Designing a minibinder for the RimM PRC barrel domain

The target is the PRC barrel domain of ribosome maturation factor RimM from Clostridioides difficile. Its binding site spans strands and neighbouring loops, where hydrophobic side chains lie beside an acidic patch.

Target sequence: EGEFFIADMIGMEVLTVDGKYVGILEDVLQYSANDVYVVKGEEDKEFMIPAIKKFVPTIDIDERKMIIDPIKGM

Starting binder, a helical protein of 74 residues: SAKEKRRVKIFIEDIESFVKNALSGEEDVDEETINQLMDQVLYLIKRFPSKAEALIKLYELLMALRAEYKAKAQ

The predicted pose of the binder on its target:
């Protein structure tokens, strides 16, 4: 039940676990090991988040929100 | 492609920062996450040979982190 269609995910709002807005899911790089979520934030900065539970604890398709655990430098 | 290579460079930099913070005790990590990151780095070495030197260095940092985690679990 954790599998999502990529087309449905593009445009999701991305927030930290404490609710800080990060940006918008711009792209998903489909690698055989783990996918990588490309998040576009302020000033066109891109964030590369591995699709690993530690870094992406929650994906809420109904609310169109992705929750990430902050990586230092974000 | 050049765009994808740039994104891999960003990924390497972000994960390296995470691993260094985990080695210093500023980030928590479990073994499952370390193993998933190691698998992803191995995939990326094969996929992007022009980035292999940086990715091998990152893999070595991940190996050190896993060794530290296992020592603490002892």
């Amino acid at each position: 039940e954790g599998e999502f269609f990529i087309a449905d995910m593009i445009g999701m709002e991305v927030l930290t676990v404490d609710g800080k807005y990060v940006g918008i899911l711009e792209d998903v790089l489909q690698y055989s090991a783990n996918d990588v979520y490309v998040v576009k934030g302020e000033e066109d900065k891109e964030f590369m988040i591995p699709a690993i539970k530690k870094f992406v604890p929650t994906i809420d398709i109904d609310e169109r929100k992705m929750i990430i655990d902050p990586i230092k430098g974000m | 492609s050049a765009k994808e290579k740039r994104r891999v460079k960003i990924f390497i930099e972000d994960i390296e920062s995470f691993v260094k913070n985990a080695l210093s005790g500023e980030e928590d990590v479990d073994e499952e996450t370390i193993n998933q990151l190691m698998d992803q780095v191995l995939y990326l070495i094969k996929r992007f040979p022009s980035k292999a030197e940086a990715l091998i260095k990152l893999y070595e940092l991940l190996m050190a982190l896993r060794a530290e985690y296992k020592a603490k679990a002892q």

All structures and binding outcomes here are computed, not measured. Each trial modifies the running best, initially this starting binder, and is compared with it.

1. What happens with E4W and R6N in the binder's first helix, where E4 hydrogen-bonds to target Y31 and R6 forms a salt bridge with target E46? The design ranks far worse and cannot be placed reliably on the target. Losing the charge pair may matter, as may the bulky tryptophan, but their effects cannot be separated.

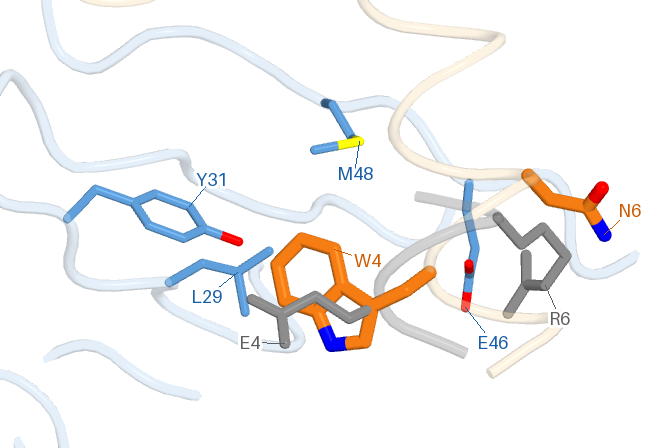
E4W and R6N near target Y31 and E46, with old side chains gray, new ones orange and target residues blue. In every panel, a dashed line is a polar contact in that particular model; a bond that most other predictions lack is treated as absent in the text.

2. Binder R7 forms salt bridges with target E26, D27 and E46 and lies against L29, V38 and M48. Binder Q36, in the second helix, touches target I52 and makes a backbone hydrogen bond with N34. How do R7H and Q36V fare? They score far below the running best, leaving the binding geometry uncertain. Histidine, shorter and mostly neutral, probably serves the acidic patch poorly, though valine may contribute too.

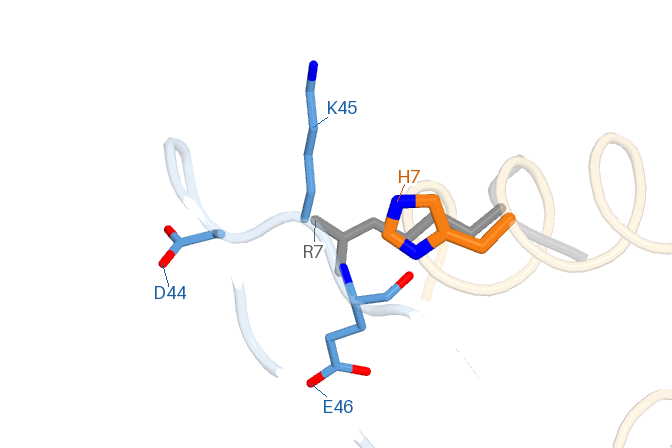
R7H near target D44, K45 and E46, with the old binder laid onto the new pose.

3. What about I10M and T33Q, given that binder I10 rests on target M48 and binder T33 on target K54 and F55? The pair comes out far behind in the prediction, with no dependable placement. Both replacements are longer and more flexible, so they may fit poorly where compact, branched side chains sat.

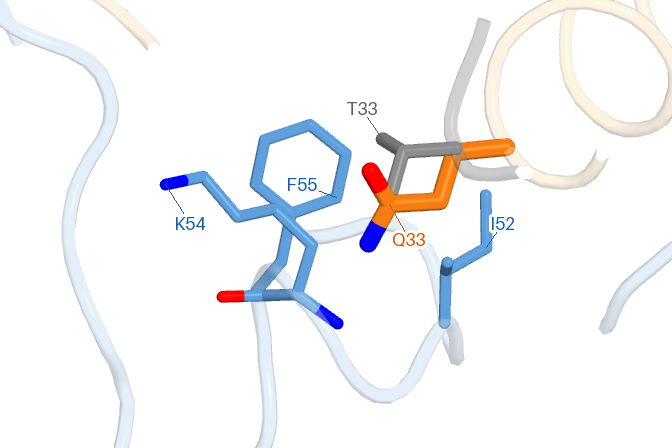
T33Q beside target I52, K54 and F55.

4. Suppose R7L replaces the arginine at the acidic patch, and F18L the first-helix ring lying against target K54 and F55: what follows? The design ranks worse. Binder L7 touches target V38, E46, F47 and M48, while binder L18 keeps only F55. Binder K3 takes up salt bridges with target E26 and E46, apparently without making up for the lost arginine and ring.

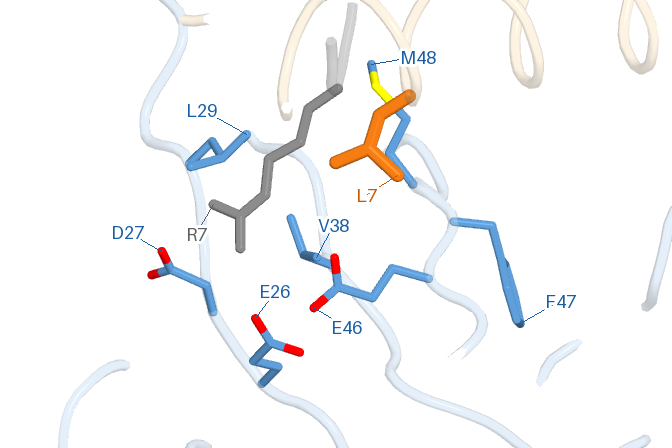
R7L among target E26, D27, V38, E46 and M48.

5. What does I10L alone do to the binder's contact with target M48? It scores about level with the running best and is not kept. Leucine still meets M48, suggesting that a similarly sized hydrophobic side chain can do the same job.

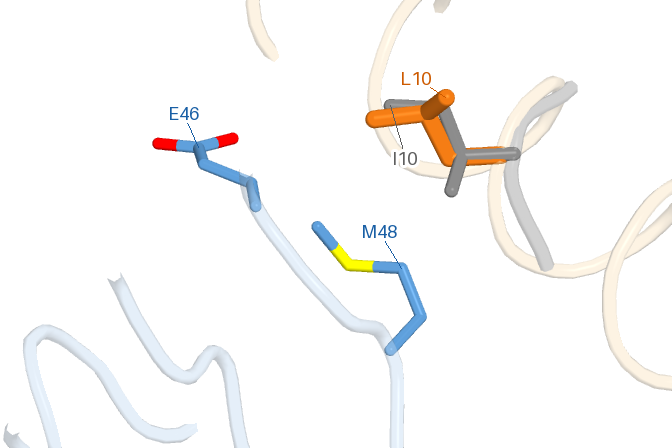
I10L beside target E46 and M48.

6. Binder Y43, in the second helix, leans on target Y31 and S32, and binder F48, in a loop, also touches Y31. Where do Y43Q and F48E leave the design? Its rank hardly moves, and neither is kept. Binder Q43 hydrogen-bonds to target S32, while binder E48 finds no lasting partner. Neither aromatic ring seems essential.

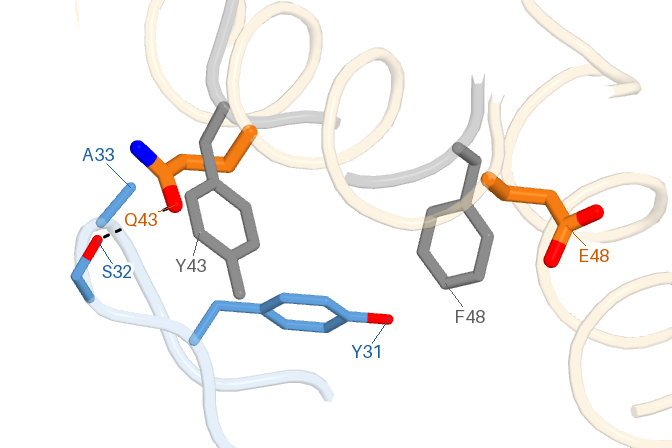
Y43Q and F48E near target Y31, S32 and A33.

7. What comes of E27V, at a binder loop position that only grazes target P70 and K72? The prediction is essentially unchanged, so the starting binder remains the running best. Valine makes no persistent contact, as might be expected at the rim of an interface.

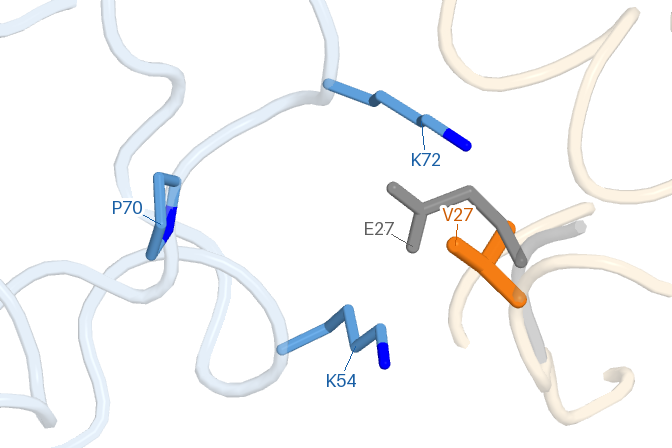
E27V near target K54, P70 and K72.

8. Binder Q40, in the second helix, lies against target N34 and hydrogen-bonds to its side chain and backbone. What if Q40N shortens it by one carbon? The design scores slightly above the running best and takes its place. Binder N40 keeps those hydrogen bonds and adds one to the backbone of target Y31. The shorter side chain probably positions its amide better against this loop.

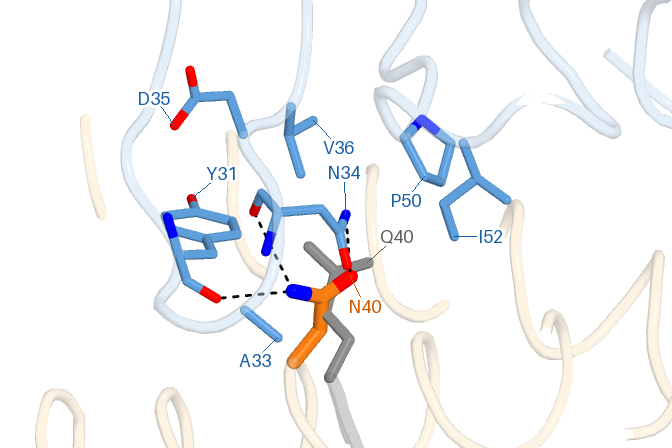
Q40N among target Y31, A33, N34 and V36.

9. How does Y43W fare, enlarging the binder ring that meets target Y31 and S32? It ranks far worse. Tryptophan touches the same residues, but binder F11 loses target V36 and M48, and binder T33 loses target F55. The larger ring may shift the binder enough to loosen packing elsewhere.

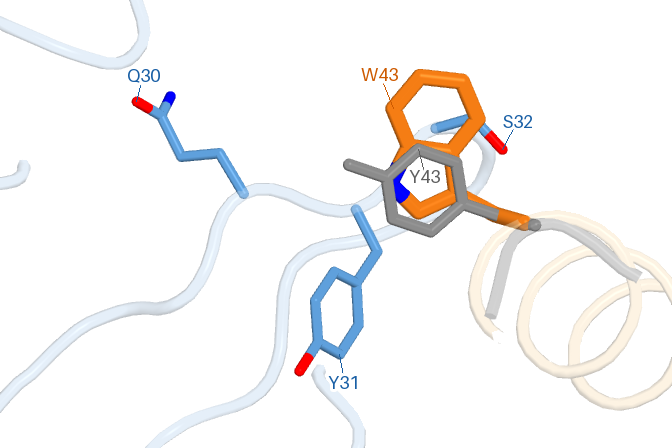
Y43W beside target Q30, Y31 and S32.

10. In the binder's first helix, D14 touches target M74, while E16 has no regular partner on the target. What do D14M and E16T bring? This design comes out far ahead in the prediction and becomes the running best. Binder M14 reaches target F47, M48, I71 and M74, whereas binder T16 stays out of contact. Replacing a charge with a flexible nonpolar chain on this hydrophobic surface is the likely reason, although neither substitution is tested alone.

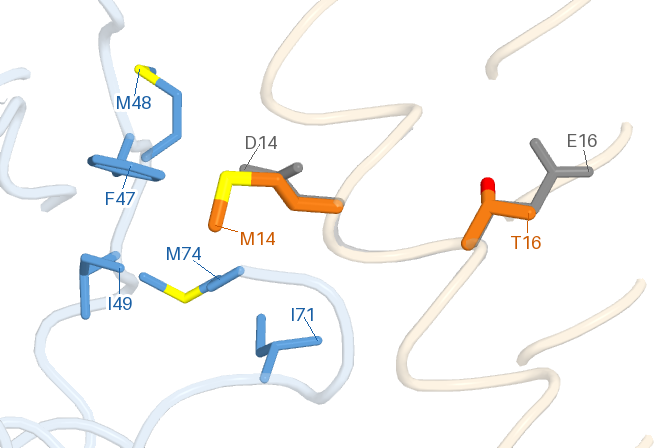
D14M and E16T, with target F47, M48, I71 and M74.

11. What if Y43W, at the contact with target Y31 and S32, is now paired with K3R, at a first-helix position that does not engage the target? The result scores below the running best. Binder R3 remains unengaged, and W43 keeps the tyrosine's partners, but binder R7, F11 and F18 lose packing against target D27, Y31 and I71, respectively. Tryptophan's bulk is again a plausible cause.

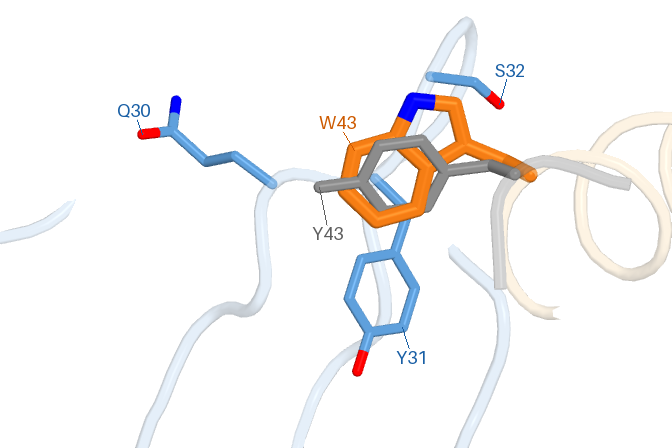
Y43W near target Q30, Y31 and S32.

12. Binder S17, in the first helix, just brushes target I71 and K72. How does S17I fare together with Y43L, which removes the ring facing target Y31 and S32? The design ranks about the same and is set aside. Binder I17 settles against target I71, and binder L43 against target S32 and A33. Position 43 seems to tolerate a smaller side chain, and a new hydrophobic contact need not bring a net gain.

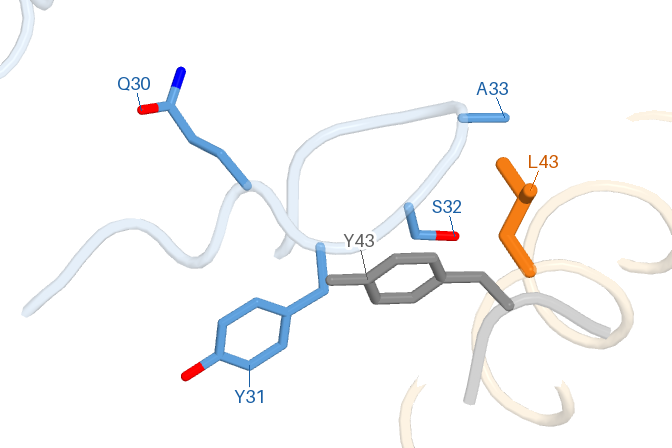
Y43L beside target Y31, S32 and A33.

13. What does I15M change, where the binder's first helix rests on target P50? It comes out roughly even in the prediction and is not kept. Methionine also rests on P50, so the two hydrophobic side chains appear to serve similarly.

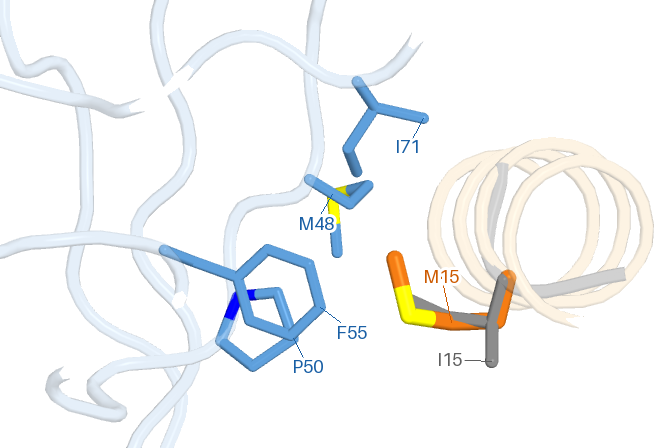
I15M near target M48, P50, F55 and I71.

14. Binder D39, in the second helix, touches target A33 and hydrogen-bonds to its backbone and to S32. Binder K70, in the third helix, has no stable target contact. What follows from D39E and K70R? They score about level with the running best, which stays. Binder E39 still touches A33 but loses the hydrogen bonds, and binder R70 gains no partner. Those bonds may therefore contribute little.

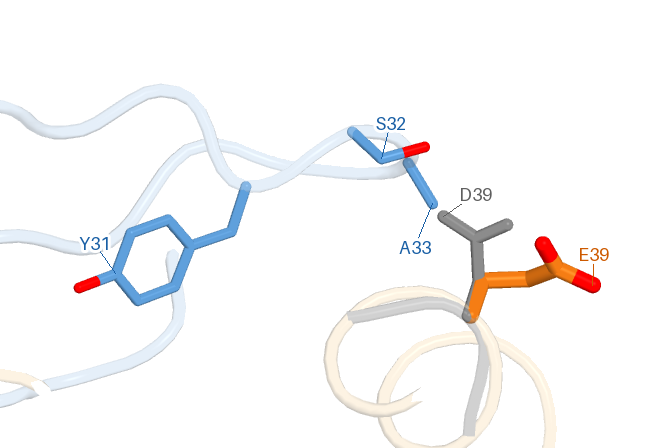
D39E beside target Y31, S32 and A33.

15. And Y43W alone, replacing the tyrosine against target Y31 and S32 now that the binder carries M14 and T16? It comes out behind in the prediction, so the setback occurs without K3R too. Tryptophan adds a contact with target A33, yet others rearrange: binder F11 leaves target Y31, and binder T33 leaves target I52. The large ring probably alters how both helices sit.

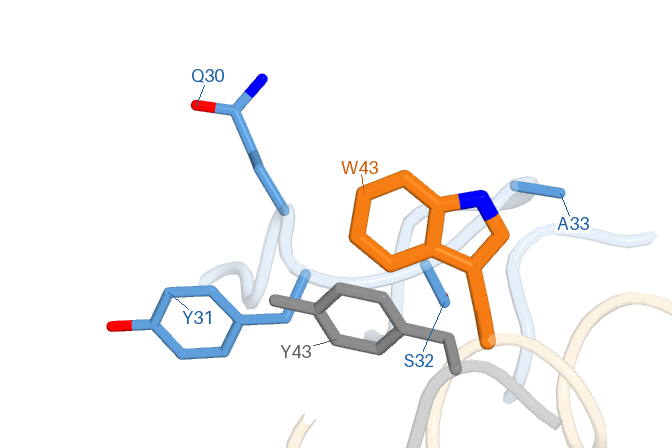
Y43W with target Q30, Y31, S32 and A33.

16. What happens when I15M, at the contact with target P50, is joined by S24A, at a first-helix position with no consistent target contact? The pair ranks slightly better and becomes the running best. Binder M15 stays on P50 and binder A24 gains no partner, so contacts do not explain the gain. Alanine may stabilize the helix, which would fit the neutral result for I15M alone, but S24A is not tested separately.

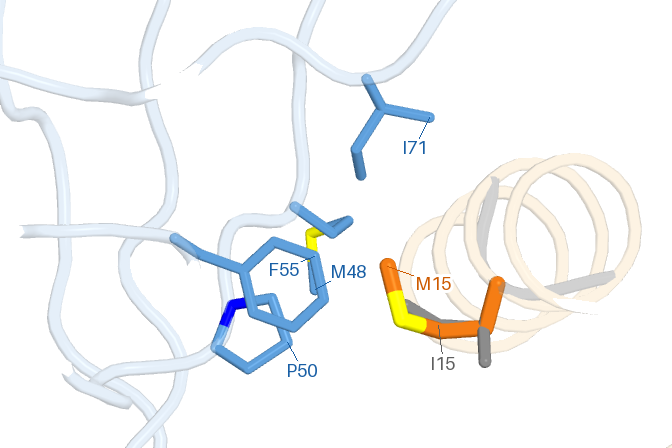
I15M among target M48, P50, F55 and I71.

17. How do I10L and Q36L fare, where binder I10 meets target M48 and binder Q36 meets target I52? The ranking is about the same, and neither is kept. Both leucines preserve those contacts, and binder L10 also reaches target E46. Meanwhile, binder R6 loses its salt bridge to target E46, and binder R7 its bridge to target E26, so gains and losses may cancel.

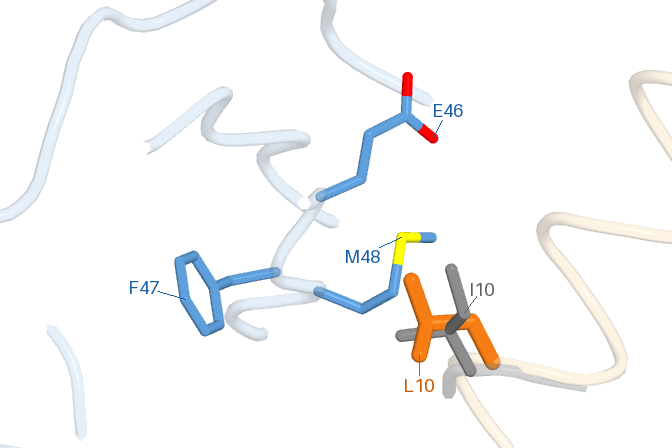
I10L beside target E46, F47 and M48.

The best design overall comes from trial 16 and carries D14M, I15M, E16T, S24A and Q40N. It ranks far better than the start, and its interface is predicted with confidence.

Final sequence: SAKEKRRVKIFIEMMTSFVKNALAGEEDVDEETINQLMDNVLYLIKRFPSKAEALIKLYELLMALRAEYKAKAQ

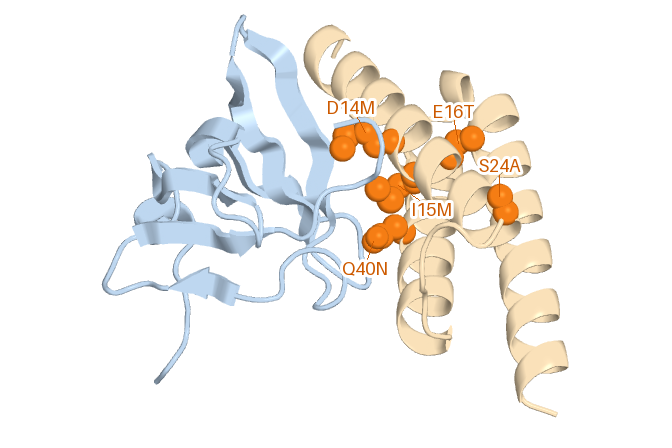
The whole final complex, with the target pale blue, the binder pale orange and side chains that differ from the start as orange spheres.

What, then, does this target want? The predictions favor positive charge facing target E26, D27 and E46, supplied by binder R6 and R7. Beside it, they favor a hydrophobic face on the first helix: binder I10 and F11 over target M48, M15 on target P50, F18 on target K54 and F55, and M14 against target F47, M48 and M74. The largest gain comes when that last methionine replaces aspartate, together with E16T. On the second helix, they favor keeping binder T33 and L37 against target I52 and F55, with a short amide at position 40 to hydrogen-bond to target Y31 and N34.

The predictions argue most clearly against tryptophan at binder position 43, where tyrosine, glutamine and leucine all appear acceptable. They also disfavor removing the binder's R6 or R7, shrinking F18, or lengthening I10 and T33, although each of these warnings rests on paired substitutions.